Reading a nanobody interface with a bacterial cupin protein

The starting design is a 126-residue nanobody, modelled against a strand and a neighbouring loop of a bacterial cupin domain-containing protein. All structures and effects on binding here come from prediction, and none has been measured.

Target: MEARDIIKKLRLKPLEPEGGYFREIFRSEIEIDARQIRPEYDGMRALFTVIYYLITEDTSSAPHRLLSDEIWFFHTGDPVELLIASPQNKTRRIILGEDILDGQKFQAHIPAGWTQSARLFAVKRGFALVSTVVMPGFEEKDFSLVK

Starting nanobody: QVQLQESGGGLVQAGGSLRLSCAASGGTSSIGAMAWFRQAPGKAREFAAGISRKGGITDYEDSVKGRFTISRDNAKNTMYLQMNSLKPEDTAVYYCAAARFDGFNEHYEESEYDYWGKGTQVTVSS

Structure prediction before any mutation:
């Protein structure tokens, strides 16, 4: 199974400006006033959103922040190096993947407002397929690139 | 009854090198991840470096990246910390820690480690 087969079958599109390929697969019809959670929100958000996300050998998830919490769920492919940092620049590295007996994880939580980036860790198949859940649901104004 | 014994500490000039060893004995087949923590005078003990059971994942505290290298030899039940380009700020008691094979979640967290050595002093003079 190659990255191009996954892109075609799952109808993934390039994710700009972050990188990689994605498709939103769920968006909650329940909405909440997200300002009750954090004042940085400008109003209503879906309770959650879910995407497929694919990282390839020639793509990555560029450094960025979200106003919302995010959980990554590893499905298949090469392991993923996920780098996260608190607002105080305390850094952590998480390896998503199948080798749980060597410390890889099937899931990772990225707290709201933390910086995150991701890339393939040990390239063998040339891709990693994950899902991510964003809570409250993703809107473009909640996203910012980090330089 | 896992027991951990550190060795290789001592006094070294700034810019020098030391290699710490941590020998494990007892029920070592239950050992998963291992780590080095350090406690500078008057400070809380903090993570320095960690290594997964098979060595496929290594992690380092930011101030030691590029200068320290963690490794393990599971045939000898021994973990190592090669410390190069030592600075006075590296002065601390260095503790070896090990997690049960089935209990490990994060290298950085003291609470993830079940077994601890008594520590070895590293002093870096300016």

Numbering is sequential along each chain and follows no antibody scheme. The binder's CDR2 loop gathers around target D102 and reaches along the strand to target I95 and R93. Framework residue D62 hydrogen-bonds to target T91, while CDR3 meets target R92, R93, L101 and K105. Each variant is made from the current lead, the best design so far, and compared with it.

Q: Binder N105 in CDR3 makes a backbone hydrogen bond with target K105. Is the variant with N to D at position 105 predicted to bind more or less avidly than the starting design?

A: About equally, so the starting design stays. D105 rests against target K105 without the hydrogen bond. Binder D59 also loses its salt bridge to target R93, Y108 its hydrogen bond to that residue's backbone, and F101 its contact with target L101. These losses do not explain the level result.

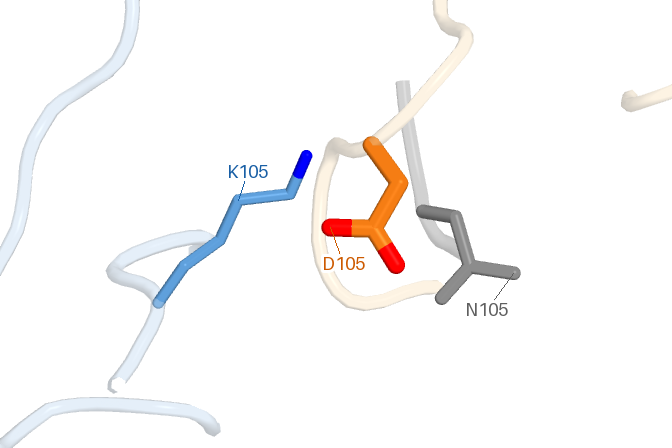
N to D at binder position 105 beside target K105, with the old side chain gray, the new one orange and target residues blue. Throughout, dashed lines are the polar contacts of just the one model drawn; the description keeps to bonds found in a majority of the models.

Q: In CDR2, T58 makes a backbone hydrogen bond with target R93, and D59 forms a salt bridge with it. Do T to S at position 58 and D to F at position 59 compromise predicted binding?

A: No, they bring a large predicted improvement, and this variant becomes the current lead. S58 keeps the backbone bond and F59 lies against target R93. An aromatic ring may suit arginine's long, flat-tipped side chain better than an exposed salt bridge does, though neither mutation is tested alone.

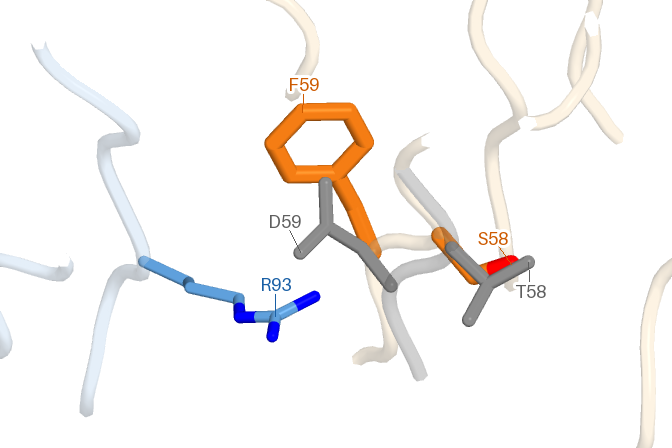
T to S at position 58 and D to F at position 59, with target R93.

Q: H107 in CDR3 only grazes target G103. Is H to F at position 107 predicted to improve on the current lead?

A: Yes, and it is carried forward. F107 settles against target G103, although binder E106 loses a salt bridge to target R92. Glycine leaves the backbone exposed, and a nonpolar side chain probably suits that spot better than polar histidine.

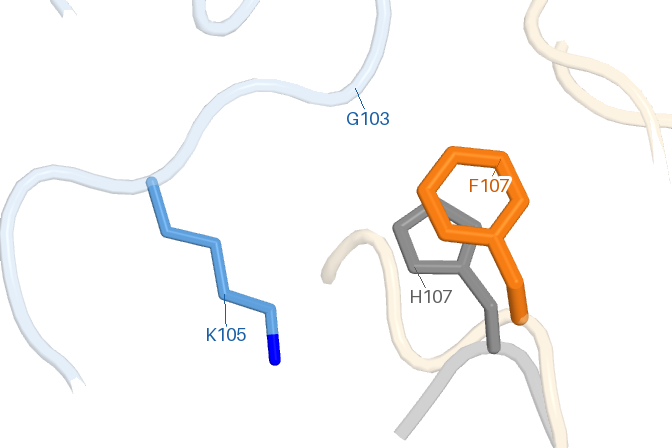
H to F at position 107, with target G103 and K105.

Q: Binder F107 now lies against target G103. What does F to I at position 107 do to predicted affinity?

A: It leaves it about unchanged, and F107 stays. I107 has no lasting contact with the target, so nonpolar character may matter more here than the ring's contact with G103.

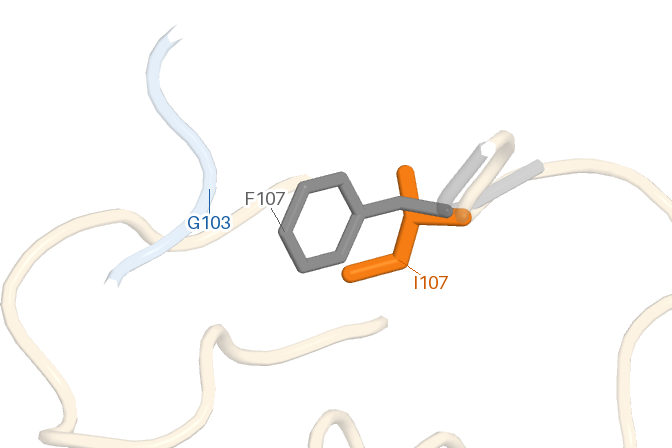
F to I at position 107, with target G103.

Q: In CDR3, F104 has no consistent target contact, while Y108 leans on target R92 and hydrogen-bonds to the R93 backbone. What is the call on F to Y at position 104 with Y to F at position 108: keep, cut or indifferent?

A: Cut, as predicted binding is far worse. Y104 still makes no regular contact. F108 stays against target R92 but lacks the hydroxyl for the hydrogen bond. That loss is a plausible cause, but the same bond disappears harmlessly in the first variant, and Y104 may share the blame.

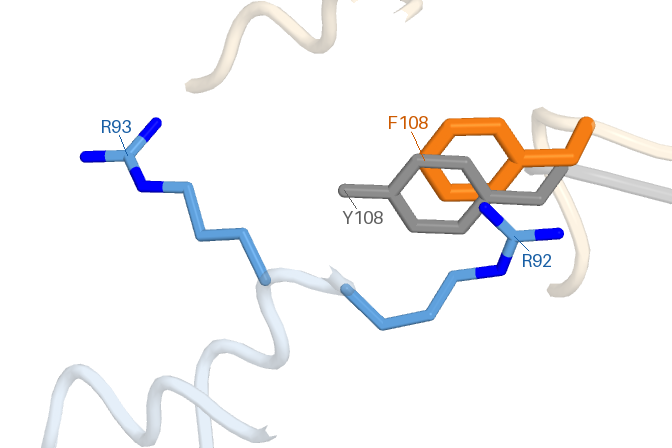
Y to F at position 108, with target R92 and R93.

Q: Binder S58 makes a backbone bond with target R93, and F107 covers target G103. With S to A at position 58 and F to Q at position 107, is binding expected to be more or less avid?

A: Less avid in the prediction, so the current lead holds. A58 keeps the backbone bond, while Q107 does not stay in contact. Isoleucine loses that contact without penalty, so glutamine's polarity or the missing serine hydroxyl seems a likelier cause.

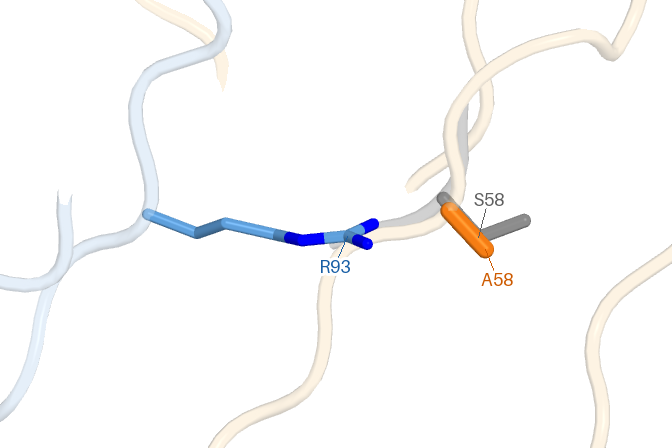
S to A at position 58, with target R93.

Q: In CDR3, N105 has its backbone bond with target K105, and E109 has no persistent target contact. Do N to R at position 105 and E to N at position 109 compromise predicted binding?

A: Yes, severely, and both are dropped. R105 keeps the backbone bond and N109 makes no steady contact, but binder G56 loses its backbone bond to target D102. Adding a positive charge and removing a negative one may be unfavorable near target K105 and R92.

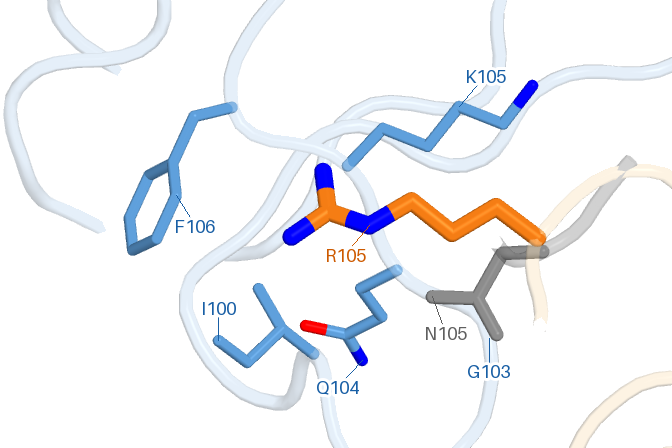
N to R at position 105, with target I100, G103, Q104, K105 and F106.

Q: Binder S58 and N105 make backbone bonds with target R93 and K105, respectively. Is S to W at position 58 with N to D at position 105 a predicted improvement?

A: No, it is a large step backward and is discarded. Both bonds go: W58 merely brushes target F121, and D105 hardly reaches target K105. Binder E106 also loses a salt bridge to target K105. Since D105 alone is neutral in the starting design, the likelier problem is tryptophan's bulk beside the strand.

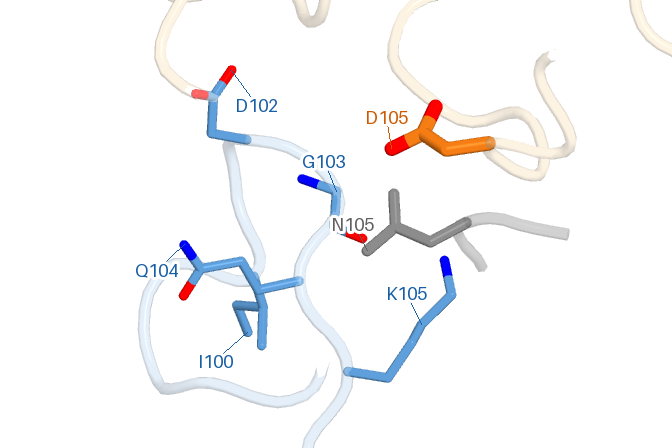
N to D at position 105, with target I100 and D102 through K105.

Q: S52 in CDR2 sits against target D102 and hydrogen-bonds to it. What does S to N at position 52 do to predicted affinity?

A: It lowers it sharply, so S52 stays. N52 keeps those contacts and adds a bond to the D102 backbone, but binder G56 loses its bond to D102 and I57 comes off target G103. The larger side chain probably pushes a snug loop out of place, costing more than the added bond earns.

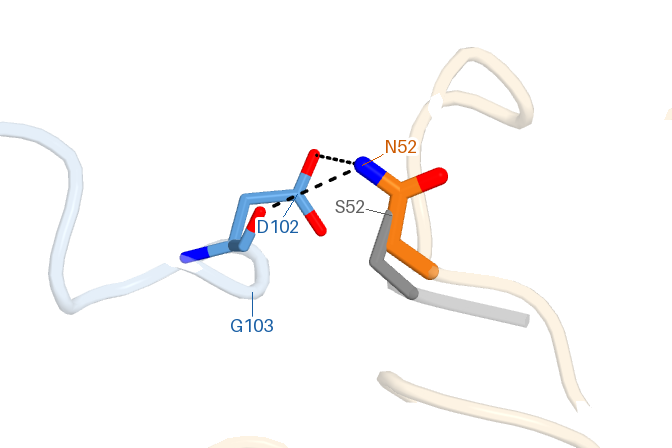
S to N at position 52, with target D102 and G103.

Q: Binder S52 bonds to target D102, and I57 in CDR2 rests on target I95 and G103. Keep, cut or indifferent for S to G at position 52 with I to F at position 57?

A: Cut. Predicted binding is far worse, and the nanobody cannot be placed reliably. Glycine removes the hydroxyl that bonds to D102, and phenylalanine may crowd isoleucine's spot; either could be responsible.

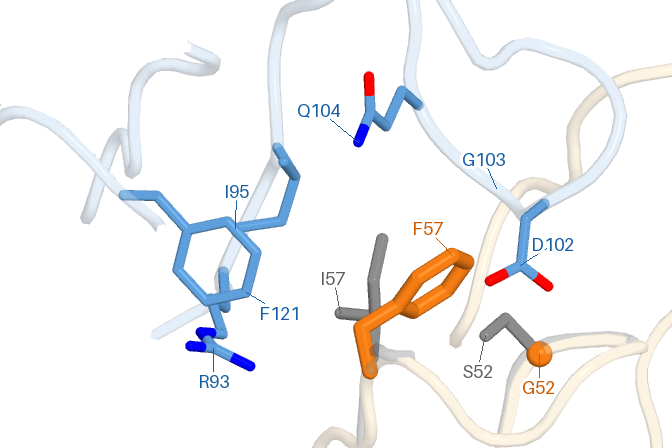
I to F at position 57 and S to G at position 52, overlaid on the earlier pose with target residues including I95, D102 and G103.

Q: Binder N105 bonds with target K105, and Y108 engages target R92 and R93. Should N to R at position 105 with Y to R at position 108 bind more or less avidly?

A: Far less avidly by prediction, so the current lead stands. The pose is too uncertain to read contacts from. Two new arginines would face an already positive surface, making repulsion a reasonable guess, along with the loss of the tyrosine.

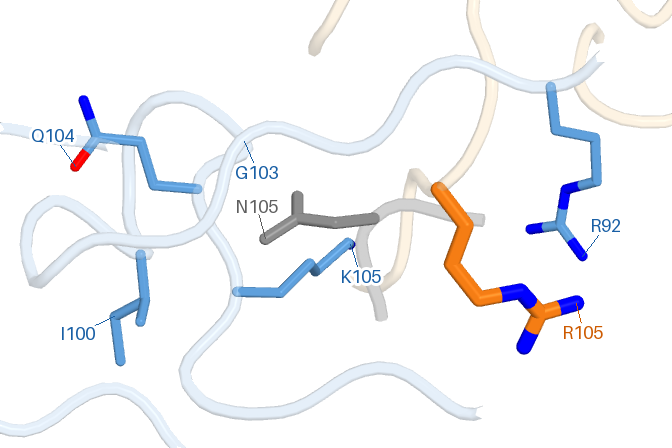
N to R at position 105, with target R92, I100, G103, Q104 and K105.

Q: Binder S58 bonds with target R93, as does Y108, which also lies on target R92. Do S to T at position 58 and Y to S at position 108 compromise predicted binding?

A: Yes, heavily, and neither is kept. No dependable pose emerges. Threonine makes the backbone bond in the starting design, so suspicion falls mainly on S108, which is probably too short to replace the tyrosine's ring and reach.

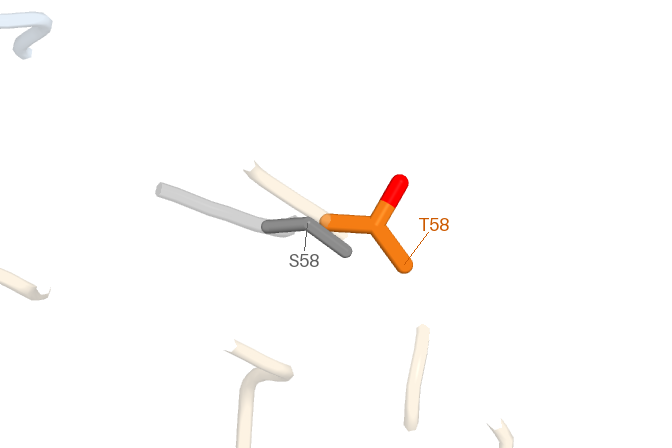
S to T at position 58, with no target residue near enough to draw.

Q: In CDR2, K54 forms a salt bridge with target D99 and both touches and makes a backbone bond with target D102, which G55 just skims. Is K to H at position 54 with G to N at position 55 predicted to be an improvement?

A: No, it is a major setback and is set aside. The model finds no convincing placement. Histidine is shorter and mostly uncharged, so the salt bridge would probably go, and replacing glycine may strain the turn.

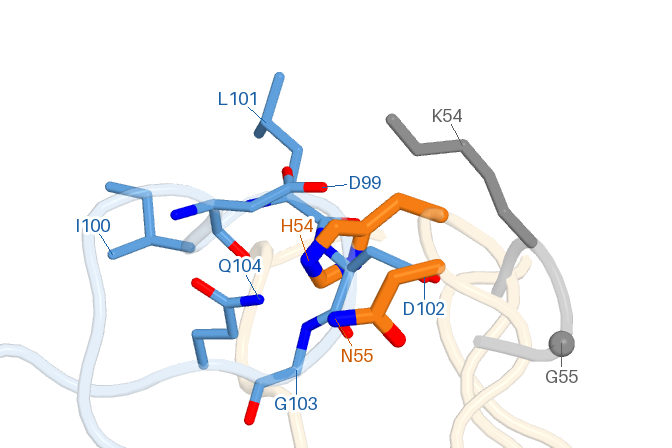
K to H at position 54 and G to N at position 55, overlaid on the earlier pose with target D99 through Q104.

Q: Binder F104 has no regular target contact, and N105 makes its backbone bond with target K105. What do F to L at position 104 and N to D at position 105 do to predicted affinity?

A: They raise it, making this the current lead. Both L104 and D105 make backbone bonds with target K105, and D105 also nestles against target G103. The smaller leucine may let CDR3 sit closer, with aspartate complementing the lysine's charge. D105 brings no gain in its other settings, so the benefit may depend on L104, which is not tested alone.

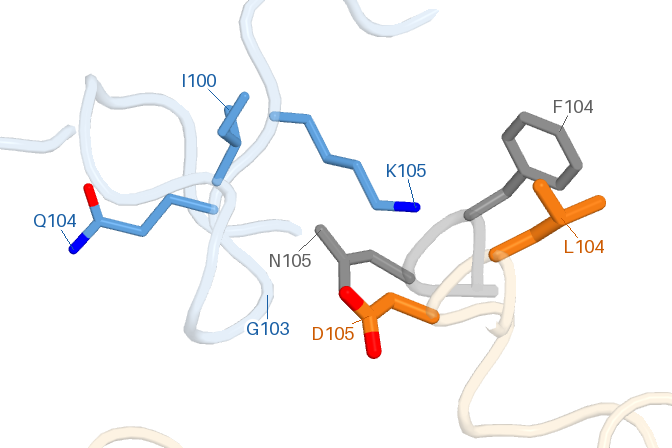
N to D at position 105 and F to L at position 104, with target I100, G103, Q104 and K105.

Q: In CDR2, R53 makes a backbone bond with target D102, and I57 sits on target I95 and G103. Keep, cut or indifferent for R to D at position 53 with I to E at position 57?

A: Cut, because predicted binding falls steeply and the pose becomes unreliable. Both mutations add negative charge near target D99 and D102, and glutamate replaces a nonpolar contact. Their separate effects are unknown.

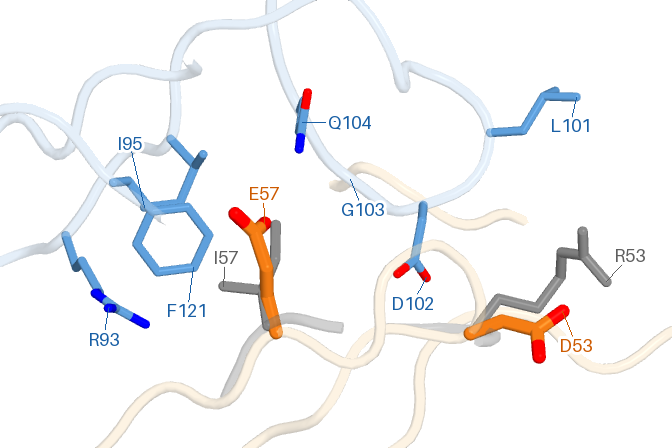
I to E at position 57 and R to D at position 53, overlaid on the earlier pose with target residues including I95, D102 and G103.

The best design overall carries S58, F59, L104, D105 and F107. It is predicted to bind far better than the starting design, with a confidently modelled interface.

Final nanobody: QVQLQESGGGLVQAGGSLRLSCAASGGTSSIGAMAWFRQAPGKAREFAAGISRKGGISFYEDSVKGRFTISRDNAKNTMYLQMNSLKPEDTAVYYCAAARFDGLDEFYEESEYDYWGKGTQVTVSS

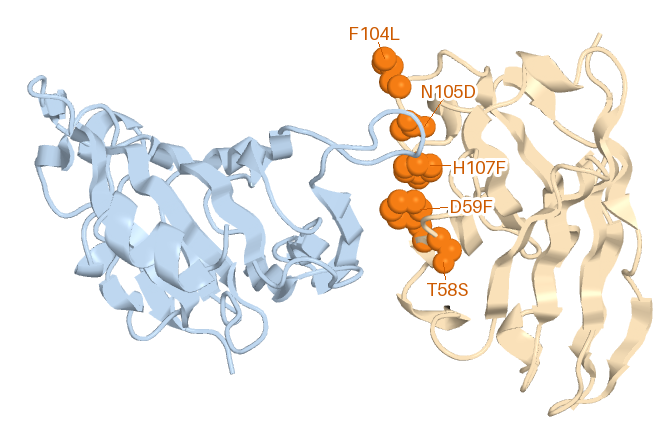
The final complex, with the target pale blue, the binder pale orange and the side chains that differ from the start as orange spheres.

At the target's acidic loop, the predictions favor leaving the CDR2 grip intact: small, hydroxyl-bearing S52 at target D102, backbone bonds from R53, K54 and G56, positive K54 reaching target D99, and nonpolar I57 on target I95 and G103. Along the strand, they favor a small residue at binder position 58, aromatic F59 on target R93, and Y108 spanning target R92 and the R93 backbone. In the final model, binder D62 also holds target T91, and E109 pairs with target R92. Near target G103 and K105, the preference is for L104 together with D105 and a nonpolar side chain at binder position 107.

The predictions argue against asparagine at binder position 52. Less directly, since the mutations come in pairs, they warn against bulk at positions 57 and 58, replacing Y108, adding negative charge to CDR2 near the acidic loop, and adding positive charge to CDR3 near target R92 and K105.